The target is the antigenic cell wall galactomanno protein from Sordariomycetidae.

Target sequence: MRFTTVLAPLAFLASTVAASGATIADAVGVINTVTLELQSKVTSWKGDLLGTLPIIVASTELLTDINNATKTTKASAPLDALEALTVAIAVNNLSGSVNATISAIIAKKHQFDKLLLSPVILLNLELEKDATDKLGAALADKVPEDLKAAAATLQATIDGYFNTGIQAYKLF

Starting binder: SRYSRYSEEYAKRLKEEFRRHMEKFRERVKRNGGEITEEDFRELIEALWEIMPQLPEEDAKELVQEFQEFLASL

Backbone model:
């Protein structure tokens, strides 16, 4: 009985924390941090098979963080203009990190080819793009009407980076 | 449709086959005191390489995601 009462207040507080533009921006910031960690692992990788394990684990963490940010965004109230700007700054920073990370993955394609891992990288990029598209849709739903076109433009920029990576990894 | 159900059954069996390779890999890592050897990992990758092209694209994506989550869980 006493423990049930304590748990109820904690559940209520967790629910209310998910309702702000700062919370969404922080979730996007986590994605940005893991994106840069993935870039670092890819650029420092020597082309050896066991060295791919940290890369694969980091890409799994990235996918999880994107999905968590989508949940956070869907739980949020509609954002005012200042909150939308705060989120847009975080997404713009992520856009640069995604570009750099995708470029690093493209630069290593030959090494992944030798290890029979290029199809795995391709499907991972597609999974991450699909997750990022869902995040972008959730964000666009929460921003003010007059900012939805700008949100769509920013999402299209990030999609372009993923599509560049996906095209590089397709077999022809 | 009958073709749809037949195709889903084959994809399910292929995914179950790969899950057996993942469990075998987990047991080898456990026997090695938690250490992943290059030989064991290569065998797992080769199994994935053989199975993945036989799957429809959505099933292959699902399998790759499951594989990545499996590696992160070790």
């Amino acid at each position: 009985m006493r423990f049930t009462t304590v748990l109820a207040p904690l559940a209520f507080l967790a629910s209310t924390v998910a309702a702000s533009g700062a919370t969404i921006a922080d979730a996007v910031g986590v994605i940005n941090t893991v994106t840069l960690e993935l870039q670092s692992k890819v650029t420092s990788w020597k082309g050896d098979l066991l060295g791919t394990l940290p890369i694969i684990v980091a890409s799994t963490e990235l996918l999880t963080d994107i999905n968590n940010a989508t949940k956070t965004t869907k739980a949020s109230a509609p954002l005012d203009a200042l909150e939308a700007l705060t989120v847009a700054i975080a997404v713009n920073n992520l856009s640069g990190s995604v570009n750099a990370t995708i470029s690093a993955i493209i630069a290593k394609k030959h090494q992944f080819d030798k290890l029979l891992l290029s199809p795995v990288i391709l499907l991972n990029l597609e999974l991450e793009k699909d997750a990022t598209d869902k995040l972008g849709a959730a964000l666009a739903d929460k921003v003010p009407e007059d900012l939805k076109a700008a949100a769509a433009t920013l999402q299209a920029t990030i999609d372009g980076y993923f599509n560049t990576g996906i095209q590089a990894y397709k077999l022809f | 449709s009958r073709y749809s159900r037949y195709s889903e059954e084959y994809a399910k069996r292929l995914k179950e086959e790969f899950r057996r390779h993942m469990e075998k890999f987990r047991e080898r890592v456990k026997r090695n005191g938690g250490e992943i050897t290059e030989e064991d990992f290569r065998e797992l990758i080769e199994a994935l390489w053989e199975i993945m092209p036989q799957l429809p694209e959505e099933d292959a994506k699902e399998l790759v995601q499951e594989f990545q989550e499996f590696l992160a869980s070790l």

All structures and binding effects here are computed rather than measured, so they may be mistaken.

## Design 1

The binder gets aspartate in place of Ile45, which rests on target Leu117, and phenylalanine in place of Gln68, which touches target Ile56 and hydrogen-bonds to Ser59, Thr60 and Asn124. Computed binding goes down sharply, so the starting binder remains the current lead. No reliable pose emerges. A charge against leucine may be costly, but neither change is tested alone.

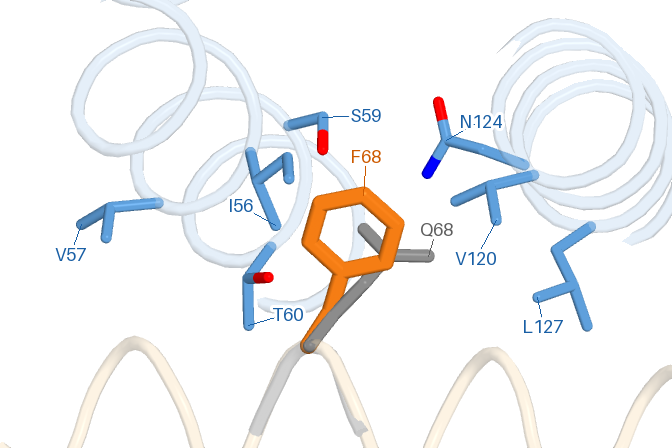
Phenylalanine (orange) in place of Gln68 (gray), overlaid on the earlier pose, with target Ile56, Thr60 and Asn124 (blue). The close-ups each come from a single predicted structure, whose polar contacts are dashed; the discussion ignores those that don't recur across predictions.

## Design 2

Isoleucine goes in place of Lys61, aspartate in place of Glu69 and valine in place of Ala72. The lysine lies against target Glu126 and Leu127 and forms a salt bridge with Asp130; the glutamate grazes target Thr60, where the alanine sits. The result is a large predicted loss. Val72 adds target Val57, but Ile61 only brushes the target, and binder Gln65 and Gln68 lose contacts. The missing salt bridge probably contributes.

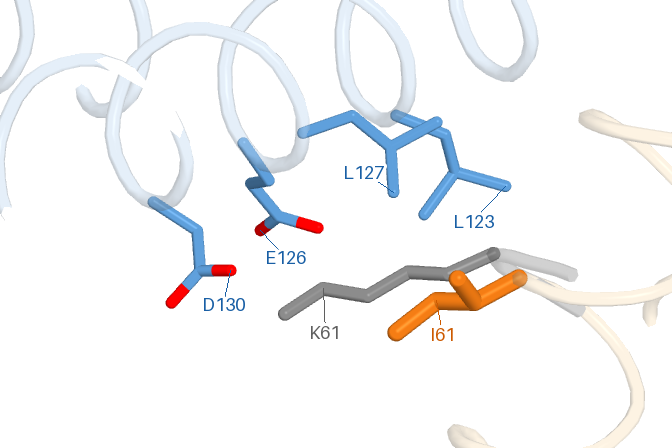
Isoleucine in place of Lys61, with target Glu126, Leu127 and Asp130.

## Design 3

This design puts histidine in place of Leu48, which grazes target Val120, leucine in place of the salt-bridging Lys61, and serine in place of the hydrogen-bonding Gln68. It is far less likely to bind, by the model, and its placement is uncertain. Leucine cannot pair with target Asp130, and serine may be too short to reach glutamine's partners.

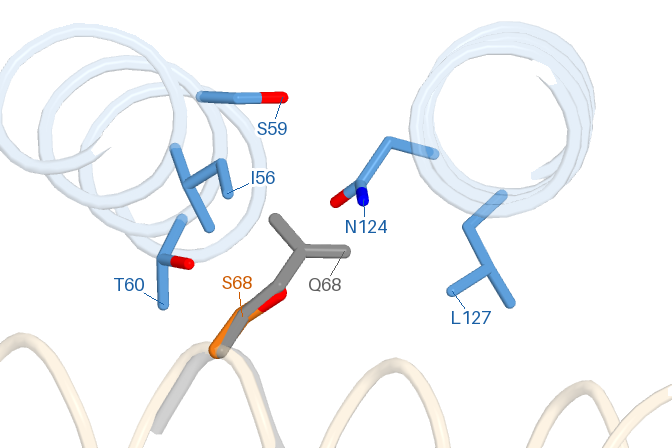
Serine in place of Gln68, with target Ser59, Thr60 and Asn124.

## Design 4

The changes are isoleucine in place of Glu57, near the like-charged target Glu126; arginine in place of Leu71, against target Leu53 and Ile56; and phenylalanine in place of Ala72, on target Thr60. Predicted affinity is much lower, with no dependable pose. Charge on a hydrophobic patch, or crowding by the ring, could outweigh any relief from repulsion.

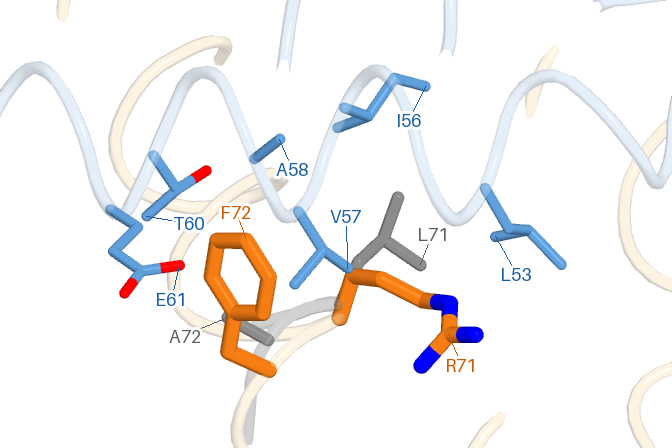
Arginine in place of Leu71 and phenylalanine in place of Ala72, overlaid on the earlier pose, with target Leu53, Ile56 and Thr60.

## Design 5

Two binder residues touching target Thr60 change: histidine in place of Gln68 and glutamate in place of Ala72. The pair is predicted to be very harmful. The model cannot settle on a complex, so disrupted hydrogen bonding is only a possible cause.

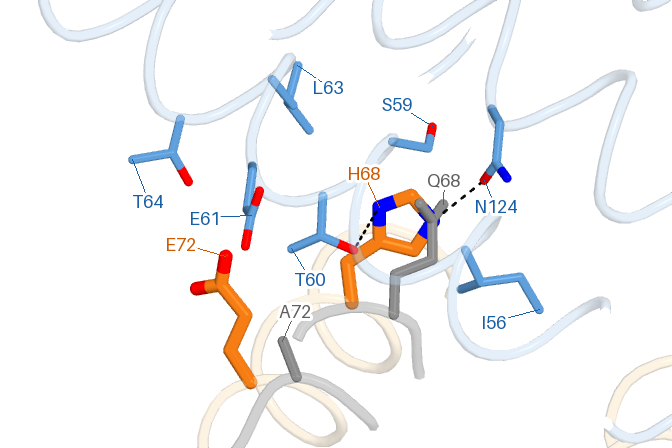
Histidine in place of Gln68 and glutamate in place of Ala72, with target Thr60, Glu61 and Asn124.

## Design 6

Alanine goes in place of Thr37, a loop residue skimming target Leu50, and threonine in place of Ala72, beside target Thr60. Computed binding goes down steeply. Ala37 makes no lasting contact, while Thr72 meets target Val57 and Thr60. Binder Gln68 loses its hydrogen bonds to target Thr60, perhaps disturbed by the branched side chain one helical turn away.

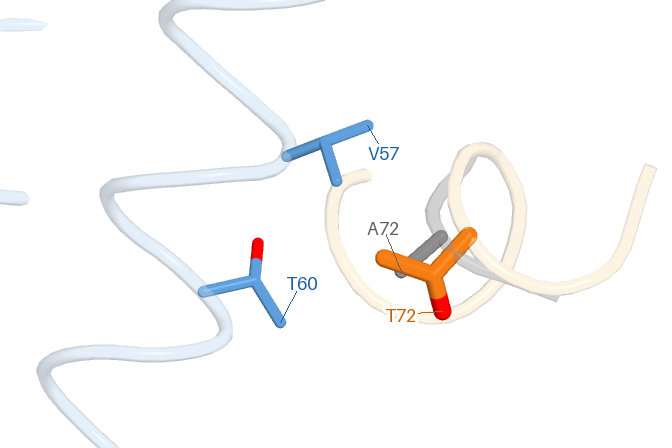
Threonine in place of Ala72, with target Val57 and Thr60.

## Design 7

The binder takes aspartate in place of Glu57, near target Glu126; methionine in place of Gln65, against target Leu63 and Leu127; and lysine in place of Phe67, which brushes target Ile56. This brings a predicted loss. Asp57 has no stable partner, Met65 keeps only target Leu127, and Lys67 grazes target Ile56 and Val120. Binder Lys61 gains a salt bridge to target Glu126, but Gln68 loses hydrogen bonds, which may matter more.

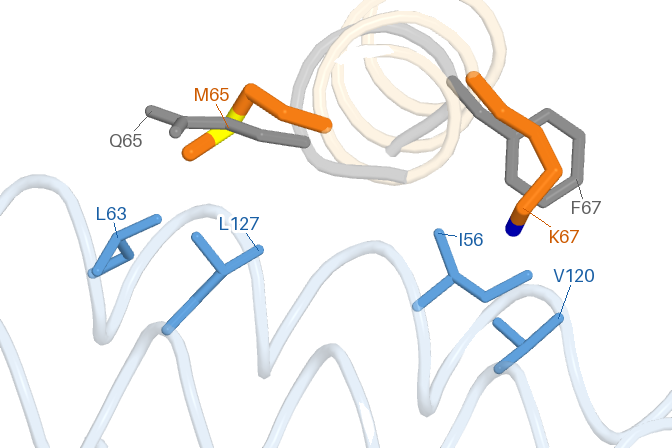
Methionine in place of Gln65 and lysine in place of Phe67, with target Ile56, Leu63, Val120 and Leu127.

## Design 8

Valine goes in place of Ile36, a loop residue on target Leu53; tyrosine in place of Pro53, which has no consistent contact; and phenylalanine in place of Gln68, the hydrogen-bond partner of target Ser59, Thr60 and Asn124. Predicted affinity is much higher, and this becomes the current lead.

Phe68 lies against target Ile56, Ser59, Val120 and Asn124, keeping a backbone hydrogen bond to Thr60. Val36 adds target Leu50, Tyr53 stays free, and binder Met52 and Val64 now reach target Val120. Broader hydrophobic packing plausibly repays the lost hydrogen bonds, though the changes share the credit. Design 1 also has Phe68, which points to Asp45 as its problem.

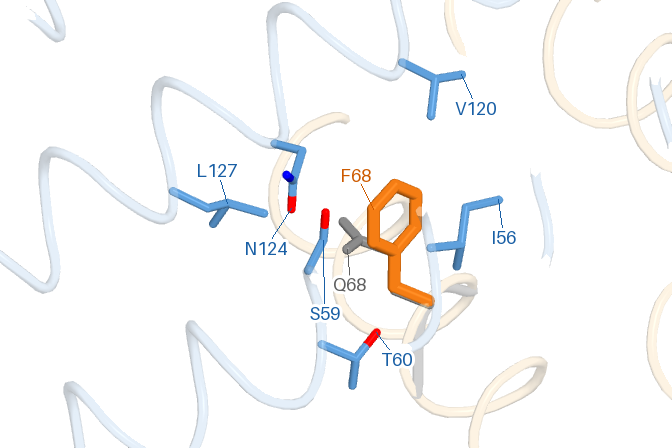
Phenylalanine in place of Gln68, with target Ile56, Ser59, Val120 and Asn124.

## Design 9

The current lead receives methionine in place of Arg42 and alanine in place of Glu69, which lightly touch target Leu49 and Thr60, respectively. Computed binding is essentially unchanged, and neither is kept. Met42 settles against target Leu49 and Leu115, while binder Glu38 loses its hold on that same Leu49, possibly an even trade.

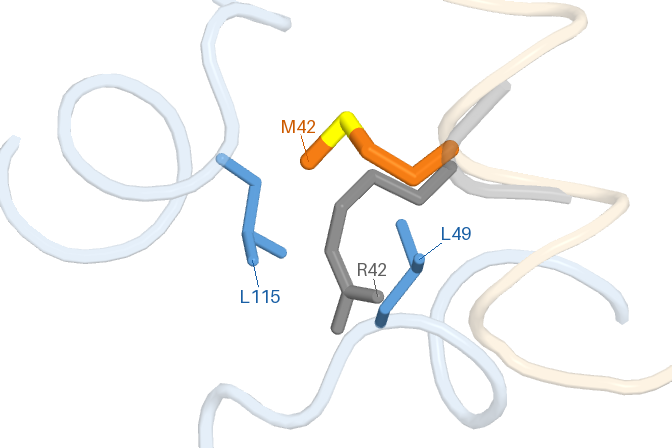
Methionine in place of Arg42, with target Leu49 and Leu115.

## Design 10

Leucine goes in place of Val36, on target Leu50 and Leu53; valine in place of Met52, on target Pro119, Val120 and Leu123; and lysine in place of Phe68, which spans target Ile56 and Val120. A large predicted loss follows, without a trustworthy pose. Shortening the methionine and swapping the ring for a charge probably undo hydrophobic packing.

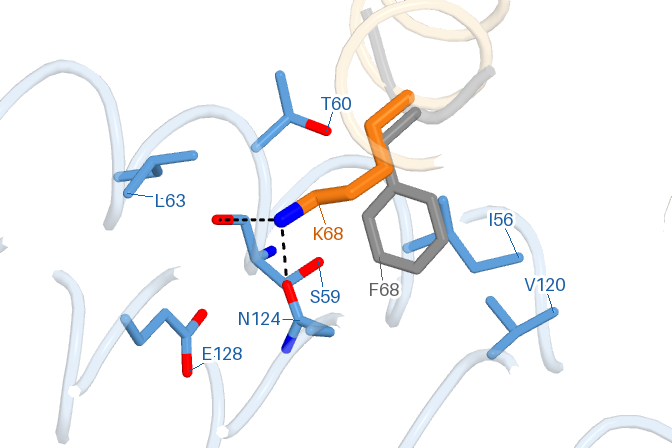
Lysine in place of Phe68, with target Ile56, Val120 and Asn124.

## Design 11

This design has aspartate in place of Glu38, which leans on target Leu49 and Leu50, and leucine in place of Glu46, which has no regular partner. The changes are predicted to be harmless, and the current lead stands. Asp38 only skims those leucines and Leu46 grazes target Leu116, suggesting these contacts count for little.

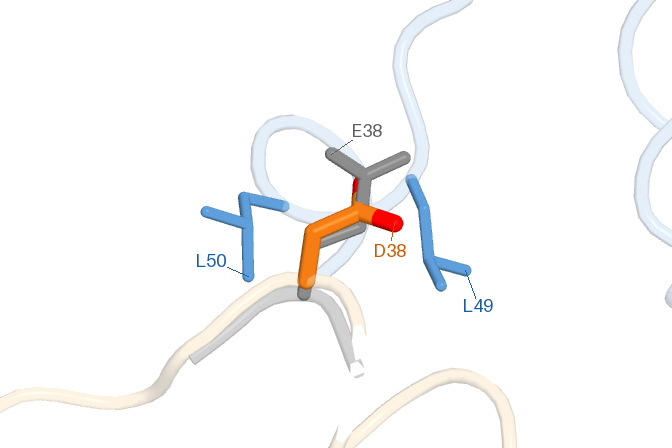
Aspartate in place of Glu38, with target Leu49 and Leu50.

## Design 12

Glutamine in place of Ser1 and glutamate in place of Ser4, both outside the interface, accompany aspartate in place of Phe68, the ring between target Ile56 and Val120. Predicted affinity is lower. Asp68 touches target Ile56 and hydrogen-bonds to Asn124 but no longer reaches Val120. The polar bond seems insufficient to replace the ring's packing.

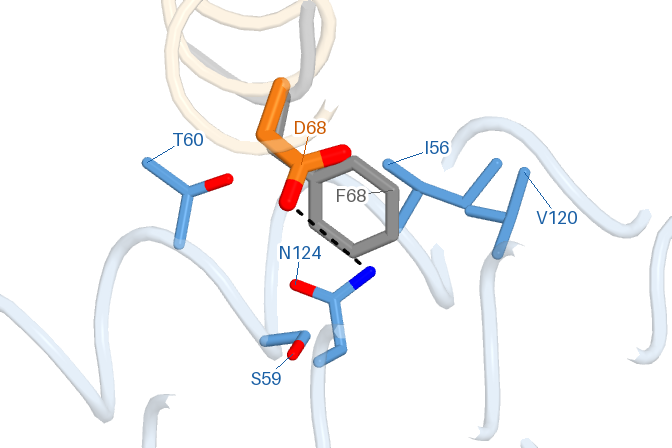
Aspartate in place of Phe68, with target Ile56, Val120 and Asn124.

## Design 13

Arginine goes in place of Trp49, which rests on target Pro119, and valine in place of Leu71, which touches target Leu53 and Ile56. The design is more likely to bind, by the model, and becomes the current lead. Arg49 lies along target Leu116 and hydrogen-bonds to its backbone, while Val71 keeps only target Ile56. Binder Tyr53 and Phe67 now meet target Pro119 and Ile56, respectively, though Val36 loses target Leu50. The gain may come from the new bond, the repacking or both.

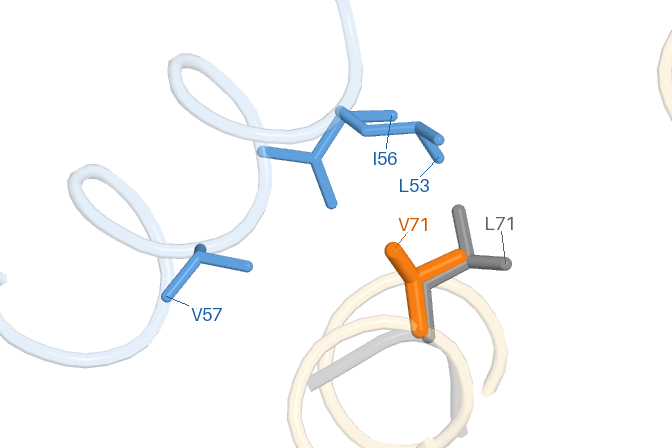
Valine in place of Leu71, with target Leu53, Ile56 and Val57.

## Design 14

The changes are proline in place of Phe68, still against target Ile56 and Val120, and alanine in place of Glu69, which grazes target Thr60. Computed binding goes down heavily, leaving the pose unresolved. Since Design 9 tolerates Ala69, proline is the likelier cause: it removes the aromatic ring and tends to break helices.

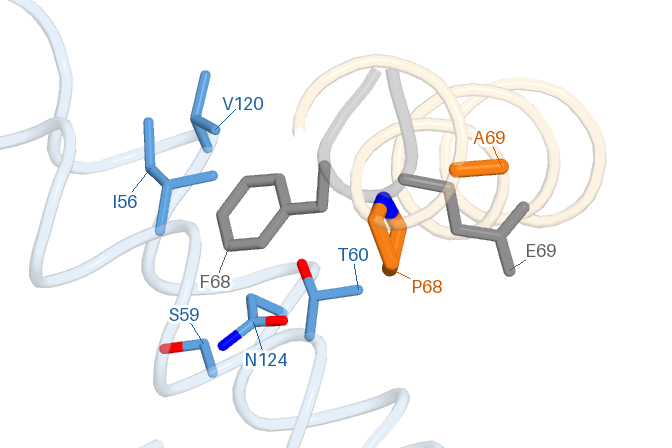
Proline in place of Phe68 and alanine in place of Glu69, overlaid on the earlier pose, with target Ile56, Thr60 and Val120.

## Design 15

Valine goes in place of both Lys61, which touches target Leu123 and Leu127 and pairs with Asp130, and Phe68, which covers target Ile56 and Val120. Together they are predicted to be very harmful, and no convincing complex forms. Valine cannot make the salt bridge, probably underfills the ring's space, and suits helices poorly.

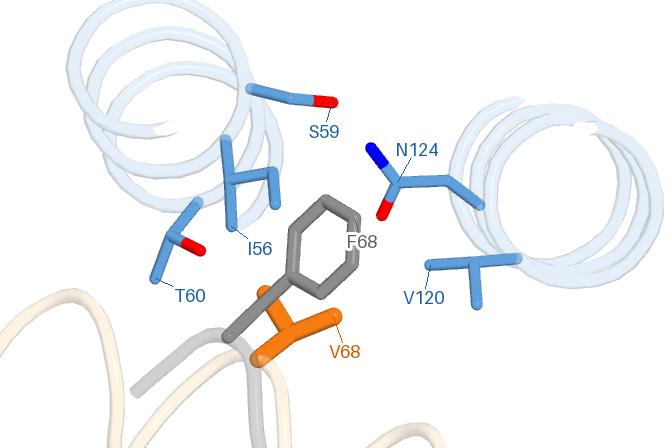
Valine in place of Phe68, with target Ile56, Val120 and Asn124.

## What the predictions favor

Design 13 is the best overall, with far higher predicted affinity than the starting binder. It carries forward Val36, Arg49, Tyr53, Phe68 and Val71.

Final binder: SRYSRYSEEYAKRLKEEFRRHMEKFRERVKRNGGEVTEEDFRELIEALREIMYQLPEEDAKELVQEFFEFVASL

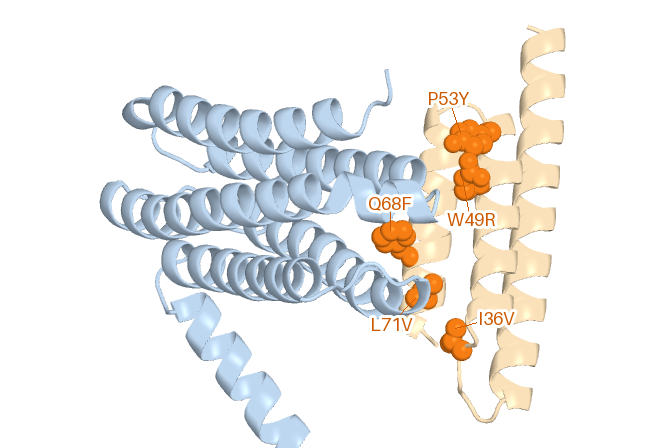
The final complex, with the target pale blue, the binder pale orange and changed side chains as orange spheres.

The predictions favor hydrophobic coverage of this leucine-rich surface. Binder Phe68 supplies an aromatic ring between target Ile56 and Val120, while binder Met52 and Val64 cover target Val120 and Leu123. Nonpolar side chains at binder positions 36, 41, 45 and 71 extend that cover to target Leu49, Leu50, Leu53, Ile56 and Leu117. Long, positive side chains appear useful where they find partners: Lys61 with target Asp130, and Arg49 with the backbone of target Leu116.

Because the changes come in groups, single-position rules remain inferences. The predictions favor keeping a small alanine at binder position 72, and avoiding charge at 45 or 71, loss of the lysine at 61, and small, charged or helix-breaking residues at 68.